The target is an FeS cluster biogenesis domain-containing protein from Paenibacillus.

Target sequence: MHITFTDSAVDQLKPHLQDGERSLKLLYDTEGCGCVVSGVPALMLVQEGEKDDVRGQGDPFEVLYQPRYEVFFEPKLTIDYSPQRRSFTLKSDNQIYTNELRFMRT

Starting nanobody (VHH) binder, numbered sequentially along the chain: EVQLVESGGGLVQPGGSLTLSCAASGFTFGDDPVAWYRQAPGKKRELVAGVIGDIPIIYMDSVKGRFTISRDNAKNSVYLQMNSLRAEDTAVYYCAAADLSLGGKRYWGQGTLVTVSS

Predicted starting complex, target first:
């Protein structure tokens, strides 16, 4: 899995990563309510990955992910940020996964 | 040795229906994640739908309301019911599964061709 961040996304995320103590994690959040409707991709700021997390390739940021959800993602993804919507987009060259990708801080 | 085999593809008219099957050998789907992907001529492979356990977890907007993913563990199989087919649904459809006992190693089937044409 390889994730490219647009310049707009980098500008939004870089201030949160400057201390070198935190990493980004792409996850599929089903834990909130345990139902399909609430199961959505999310980007989370973490201090430590979980034991089964895998380190993916990212440009410029490395991204942790869970192997159990990798089958639902294409190999090459882009994270963008829209100042107009004030939201992140997760997409590939072929499709938009969501225009409301949540950014979750600890 | 793990093997995924898709079946049920064919030629169908617009508005028609097909049921795709994905049968596994050397691997039990159980509650493990399974996805359907498709690759149209001249395009890259794209996600269509995904299921974990018995819960459909995602449908792409282009197929939502027309396609239904399901699992039958008694037959060790996953299905994609495709209704209201359109010409843009023409593609090779692939089943993909993650084996969580092997750290989420992904397996692919060989694909089944669906052609939607009048």
């Amino acid at each position: 899995m390889h994730i490219t961040f647009t310049d707009s996304a980098v500008d939004q995320l870089k201030p949160h990563l400057q201390d070198g103590e935190r990493s980004l994690k792409l996850l599929y959040d089903t834990e909130g309510c345990g139902c399909v409707v609430s199961g959505v991709p999310a980007l989370m700021l973490v201090q430590e990955g979980e034991k089964d997390d895998v380190r993916g390739q990212g440009d410029p940021f490395e991204v942790l992910y869970q192997p159990r959800y990798e089958v639902f993602f294409e190999p090459k993804l882009t994270i963008d940020y829209s100042p107009q919507r004030r939201s992140f987009t997760l997409k590939s060259d072929n499709q938009i996964y969501t225009n409301e990708l949540r950014f979750m801080r600890t | 040795e793990v093997q995924l085999v898709e079946s049920g593809g064919g030629l169908v008219q617009p508005g028609g229906s097909l049921t795709l099957s994905c049968a596994a050998s050397g691997f039990t789907f159980g509650d493990d994640p399974v996805a359907w992907y498709r690759q149209a001529p001249g395009k890259k492979r794209e996600l269509v739908a995904g299921v974990i356990g018995d819960i459909p977890i995602i449908y792409m907007d282009s197929v939502k309301g027309r396609f239904t993913i399901s699992r039958d563990n008694a037959k060790n199989s996953v299905y994609l019911q495709m209704n209201s087919l359109r010409a843009e649904d023409t593609a090779v459809y692939y089943c993909a599964a993650a084996d969580l006992s092997l750290g989420g190693k992904r397996y692919w089937g060989q694909g089944t061709l669906v052609t939607v044409s009048s």

All structures and effects on binding are computed predictions, best read as plausible estimates rather than measurements.

## Variant 1

Pro33Val alters a binder CDR1 proline that rests against target Arg68 and Phe72. It is expected to reduce affinity, so the starting design remains the incumbent. No reliable pose emerges, but the proline's compact, rigid ring may matter here.

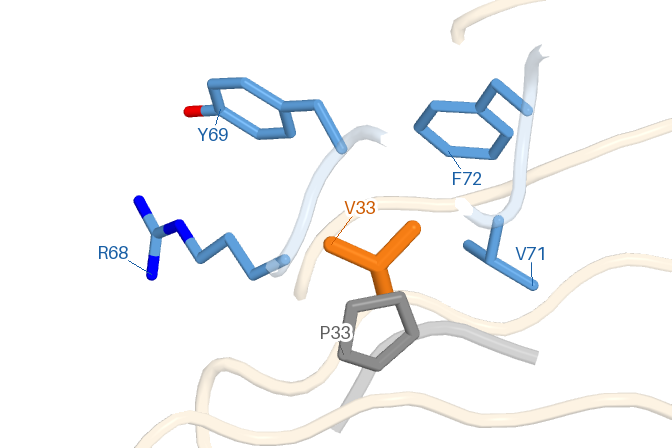
Pro33Val near target Arg68, Tyr69, Val71 and Phe72, with the old side chain gray, the new one orange and target residues blue. These views use one predicted model apiece and draw its polar contacts as dashes; only those that persist from model to model count as bonds in the text.

## Variant 2

Ile58Val shortens a CDR2 residue that grazes target Tyr28. Predicted affinity is essentially unchanged, and the incumbent stays. Val58 lies against target Tyr28 and Phe72, while binder Ile55 loses target Val36, so the changes may offset each other.

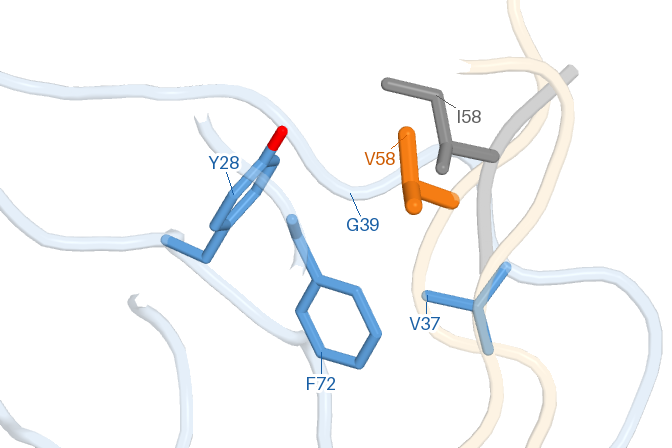
Ile58Val with target Tyr28, Val37, Gly39 and Phe72.

## Variant 3

Gly50Ile adds a branched side chain where CDR2 only brushes target Phe72. The substitution is expected to reduce affinity sharply. The complex cannot be modelled with confidence; one possibility is that there is little room for a side chain.

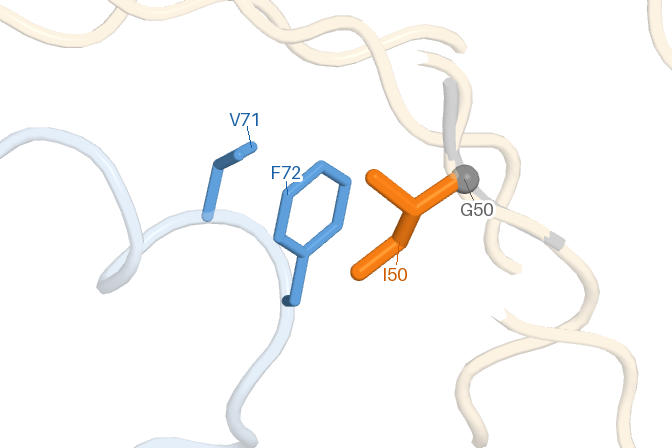
Gly50Ile overlaid on the incumbent's pose, with target Val71 and Phe72.

## Variant 4

Pro33Tyr puts an aromatic ring in place of the CDR1 proline touching target Arg68 and Phe72. This is expected to reduce affinity greatly. No dependable pose results, though tyrosine may both loosen the loop and crowd the site.

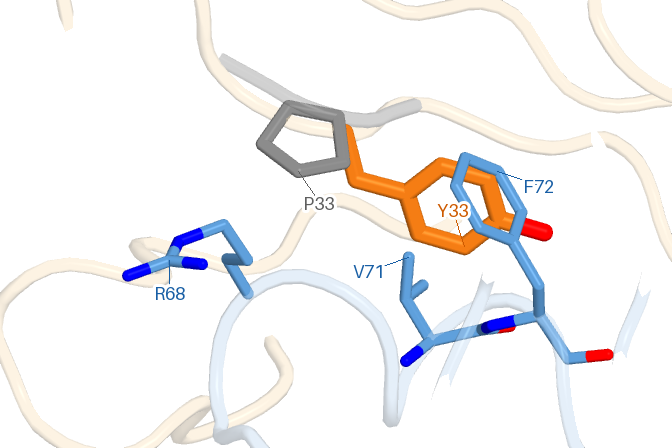
Pro33Tyr overlaid on the incumbent's pose, with target Arg68, Val71 and Phe72.

## Variant 5

Ile52Leu moves the branch point of a CDR2 side chain that contacts target Tyr69 and Phe72. It is expected to enhance affinity, and the variant becomes the incumbent. Leu52 keeps only the Tyr69 contact, and binder Arg106 loses its hydrogen bond to the target Glu70 backbone. These contacts do not explain the gain.

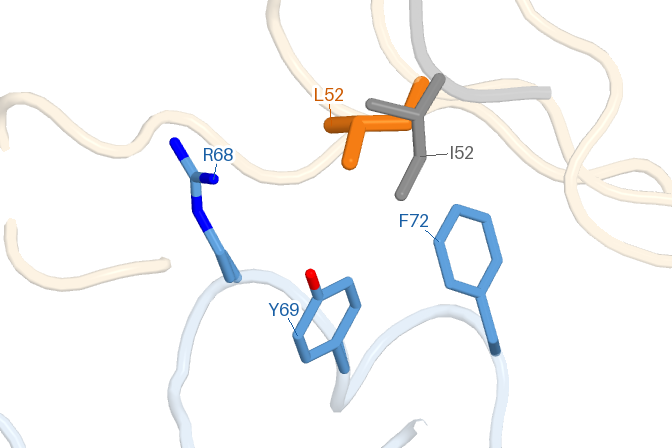
Ile52Leu with target Arg68, Tyr69 and Phe72.

## Variant 6

Arg106Glu reverses the charge of a CDR3 residue that lies against target Glu70 and Val71 and forms a salt bridge with the former. The reversal is expected to reduce affinity severely. The pose is uncertain, but replacing an attraction to Glu70 with repulsion is a likely cause.

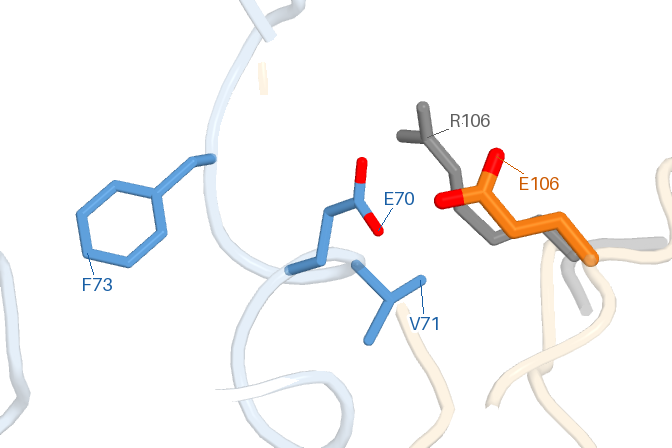
Arg106Glu overlaid on the incumbent's pose, with target Glu70, Val71 and Phe73.

## Variant 7

Gly50Trp+Arg106Tyr replaces the glycine beside target Phe72 and the arginine paired with target Glu70. Together they are expected to reduce affinity greatly, and no reliable pose is found. Crowding at position 50 and loss of charge at 106 could each contribute.

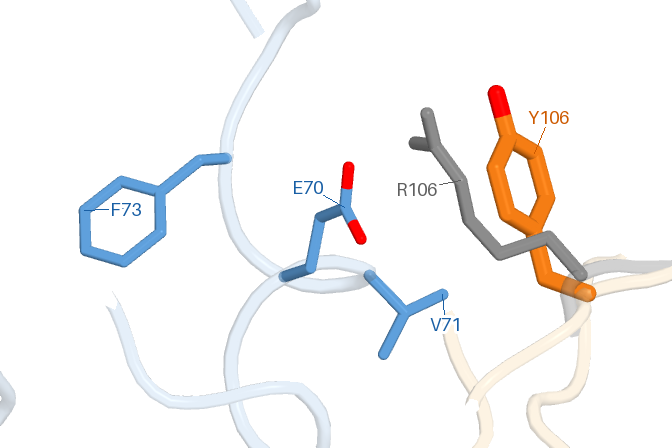
Arg106Tyr overlaid on the incumbent's pose, with target Glu70, Val71 and Phe73.

## Variant 8

Pro33Asp introduces an acid where the incumbent's proline meets target Arg68, Val71 and Phe72. Despite the nearby arginine, it is expected to reduce affinity strongly. No trustworthy pose is available, but a carboxylate probably suits the two nonpolar neighbors poorly.

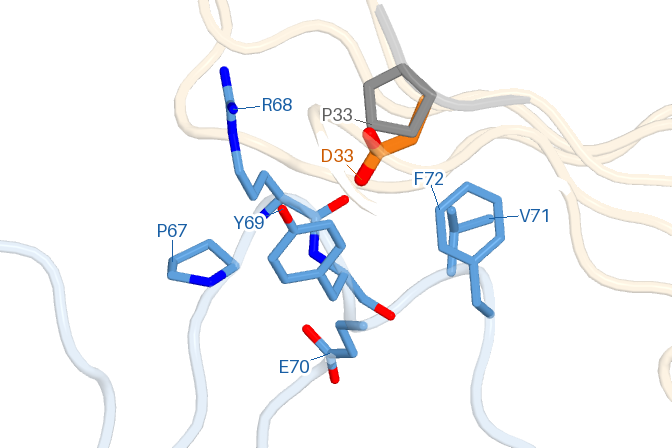
Pro33Asp overlaid on the incumbent's pose, with target Pro67 through Phe72.

## Variant 9

Gly50Pro+Pro56Val changes two CDR2 residues with marginal contacts, Gly50 to target Phe72 and Pro56 to target Val37 and Ser38. The pair is expected to reduce affinity.

Pro50 presses against Phe72, whereas Val56 finds no stable partner. Some contacts form elsewhere, but binder Leu47 leaves Phe72 and binder Arg45 loses a hydrogen bond to target Asn94. The interface may shift unfavorably, though neither substitution can be singled out.

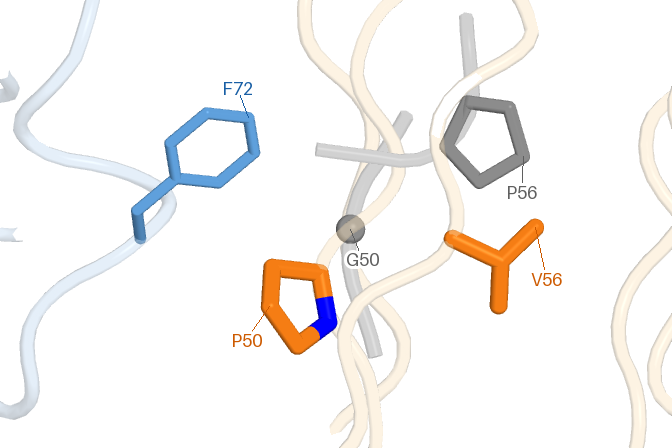
Gly50Pro+Pro56Val with target Phe72.

## Variant 10

Pro33Trp+Leu52Val enlarges the residue facing target Arg68, Val71 and Phe72 and shortens the one on target Tyr69. This combination is expected to reduce affinity sharply and yields no credible pose. Tryptophan may be too bulky, valine too short, or both.

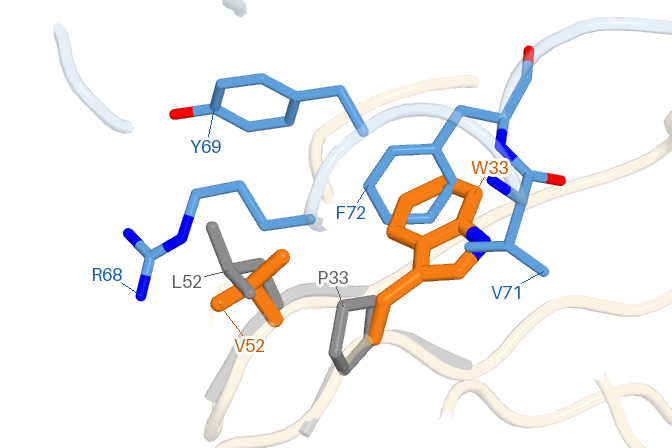
Pro33Trp+Leu52Val overlaid on the incumbent's pose, with target Arg68, Tyr69, Val71 and Phe72.

## Variant 11

Pro33Asn+Ala98Trp alters the proline on target Arg68, Val71 and Phe72, along with a CDR3 alanine that also touches Val71. The double substitution is expected to reduce affinity.

Asn33 and Trp98 form hydrogen bonds to the target backbone at Arg68 and Pro67, respectively. Among other shifts, binder Leu47 loses target Tyr97 and binder Ile57 loses target Tyr69. The new bonds apparently fail to repay the disturbed packing.

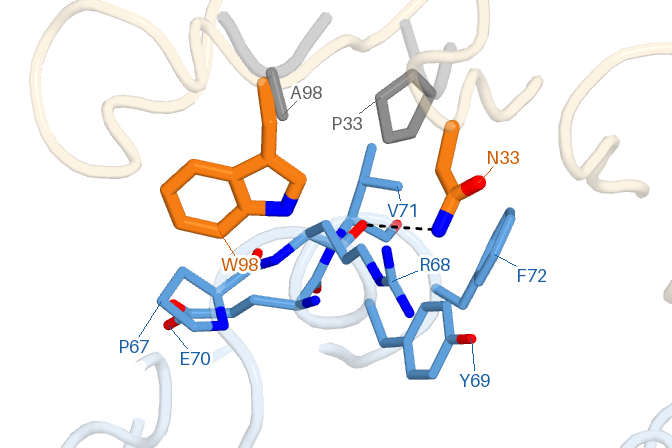
Pro33Asn+Ala98Trp with target Pro67 through Phe72.

## Variant 12

Ile55Arg+Ile57Leu replaces two CDR2 isoleucines, the first touching target Val36 and Val37, the second target Tyr69 and Phe72. The variant is expected to enhance affinity greatly and becomes the incumbent.

Arg55 rests on target Ser38. Leu57 keeps both aromatic partners, adds target Tyr28 and makes a main-chain hydrogen bond with target Gly39, while the binder Pro56 backbone bonds to Ser38. The pair probably helps CDR2 align with this target strand.

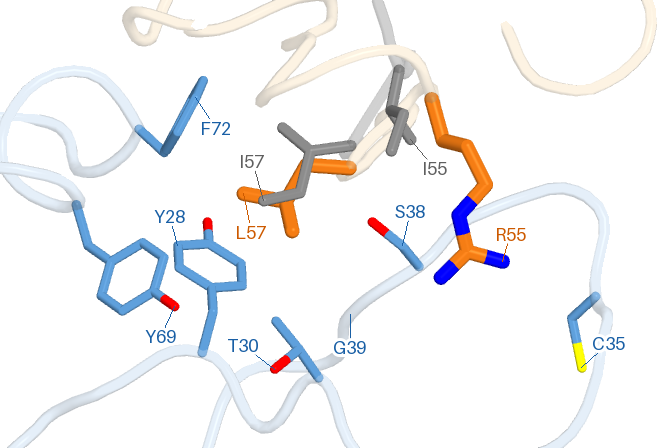
Ile55Arg+Ile57Leu with target Tyr28, Ser38, Gly39, Tyr69 and Phe72.

## Variant 13

Arg55Ile restores isoleucine at the position now contacting target Ser38. The reversion is expected to reduce affinity. Ile55 lies against target Val37, and binder framework residue Lys44 loses its salt bridge to target Asp93 and its hydrogen bond to target Asn94. Arginine thus appears to contribute in its own right, perhaps by influencing how the whole binder sits.

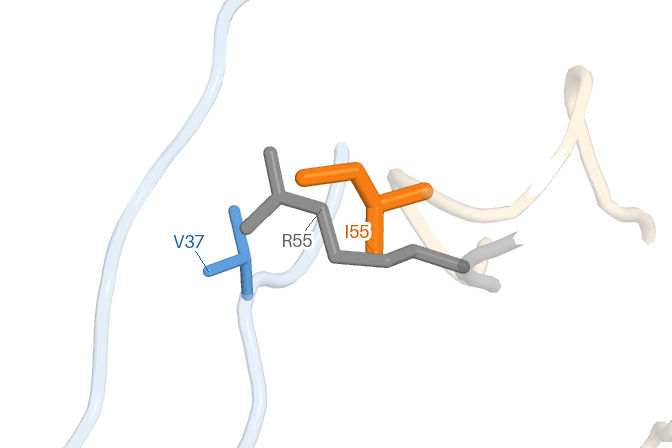
Arg55Ile near target Val37, with the incumbent overlaid on the variant's pose.

## Variant 14

Arg55Asn exchanges the same arginine on target Ser38 for a short, neutral amide. This too is expected to reduce affinity. Asn55 scarcely reaches target Val37, and the bonds between binder Pro56 and Ser38 disappear, suggesting that polarity alone cannot replace arginine's length or charge.

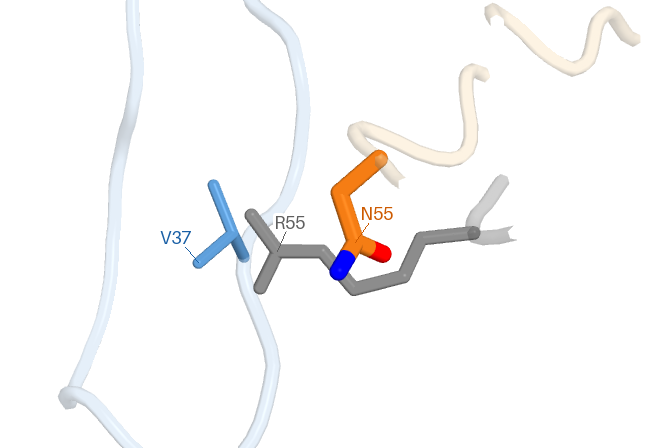
Arg55Asn near target Val37, with the incumbent overlaid on the variant's pose.

## Variant 15

Gly103Ser adds a small side chain where CDR3 skims target Pro67. Affinity is expected to stay about the same, and the incumbent is retained. Serine makes the same glancing contact, consistent with a peripheral position.

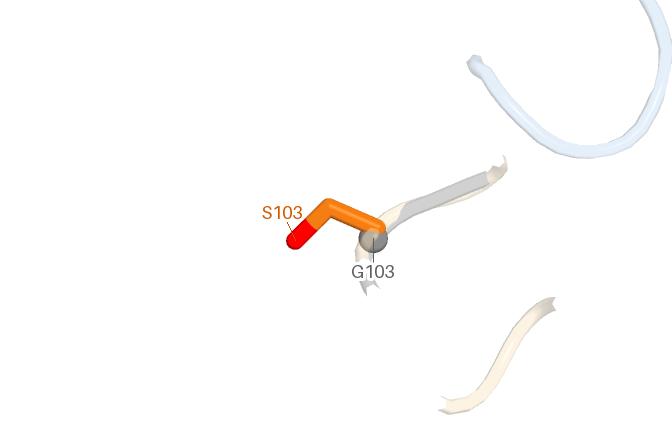
Gly103Ser, with no target residue close enough to be drawn.

## Variant 16

Tyr59Lys replaces a CDR2 aromatic residue lying against target Val37. It is expected to reduce affinity strongly. Lys59 has no persistent target contact, and binder Tyr37 loses its packing against target Val71, although hydrogen bonds form elsewhere. A flexible, charged chain probably covers the target valine less well than a ring does.

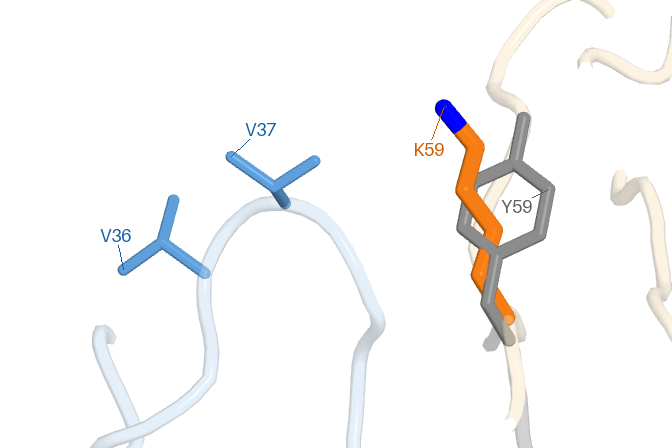
Tyr59Lys with target Val36 and Val37.

## Variant 17

Pro56Leu replaces the CDR2 proline whose backbone hydrogen-bonds to target Ser38. The change is expected to enhance affinity and is carried forward into the incumbent. Leu56 settles against target Gly39, and binder Arg55 trades its Ser38 contact for a main-chain hydrogen bond with target Val37. Removing the ring's constraint may let CDR2 pair more comfortably with the strand.

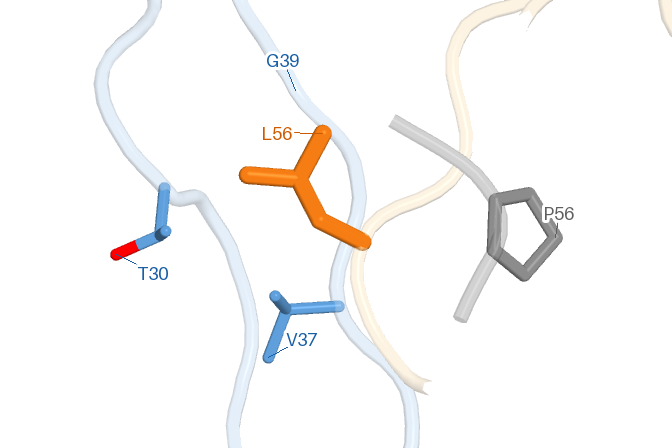
Pro56Leu near target Thr30, Val37 and Gly39, with the earlier binder overlaid on the variant's pose.

## Variant 18

Pro33Ala+Arg55Gln alters the proline on target Arg68, Val71 and Phe72 and the arginine bonded to the target Val37 backbone. The pair is expected to reduce affinity greatly. Ala33 retains only Phe72, while Gln55 merely grazes target Val36 and Val37, without the main-chain bond. Weakening both patches at once may account for the size of the loss.

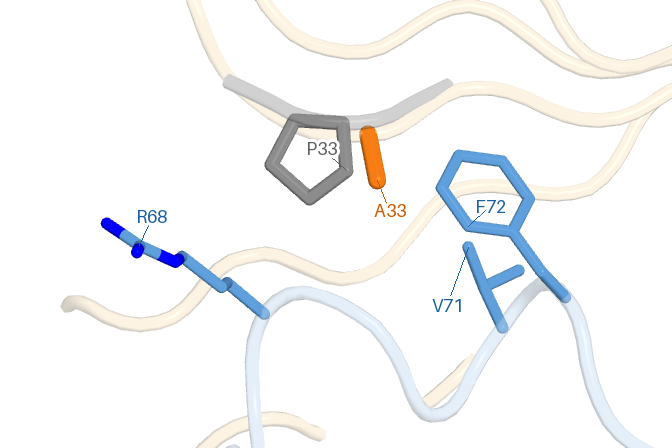
Pro33Ala with target Arg68, Val71 and Phe72.

## Overall ranking and preferences

The best design is variant 17, which carries Ile52Leu+Ile55Arg+Pro56Leu+Ile57Leu. Together these substitutions are expected to enhance affinity greatly over the start, and the interface is modelled with confidence.

Final sequence: EVQLVESGGGLVQPGGSLTLSCAASGFTFGDDPVAWYRQAPGKKRELVAGVLGDRLLIYMDSVKGRFTISRDNAKNSVYLQMNSLRAEDTAVYYCAAADLSLGGKRYWGQGTLVTVSS

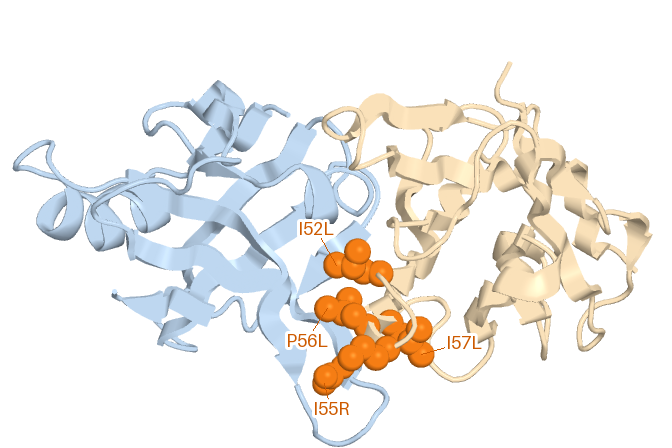
The final complex, with the target pale blue, the binder pale orange and side chains that differ from the start as orange spheres.

The predictions favor a binder that covers the target's Arg68–Phe72 patch with fitted nonpolar side chains and pairs its CDR2 backbone with the target's Val37–Gly39 strand. On the binder, this means proline at 33 and leucine at 52 for the patch, and arginine at 55 with leucines at 56 and 57 for the strand. Position 58 accepts isoleucine or valine in the starting background, tyrosine is preferred to lysine at 59, and arginine is favored at 106, near target Glu70.

The framework also takes part in the modelled interface, although no variant tests it. Binder Tyr37 hydrogen-bonds to the target backbone at Val71 and Phe73, while binder Lys44, Glu46, Leu47 and Met60 meet the target's Asn94–Tyr97 segment.

The predictions disfavor replacing binder Pro33, adding bulk at Gly50, placing an acid at 106, or exchanging Arg55 for a shorter neutral residue.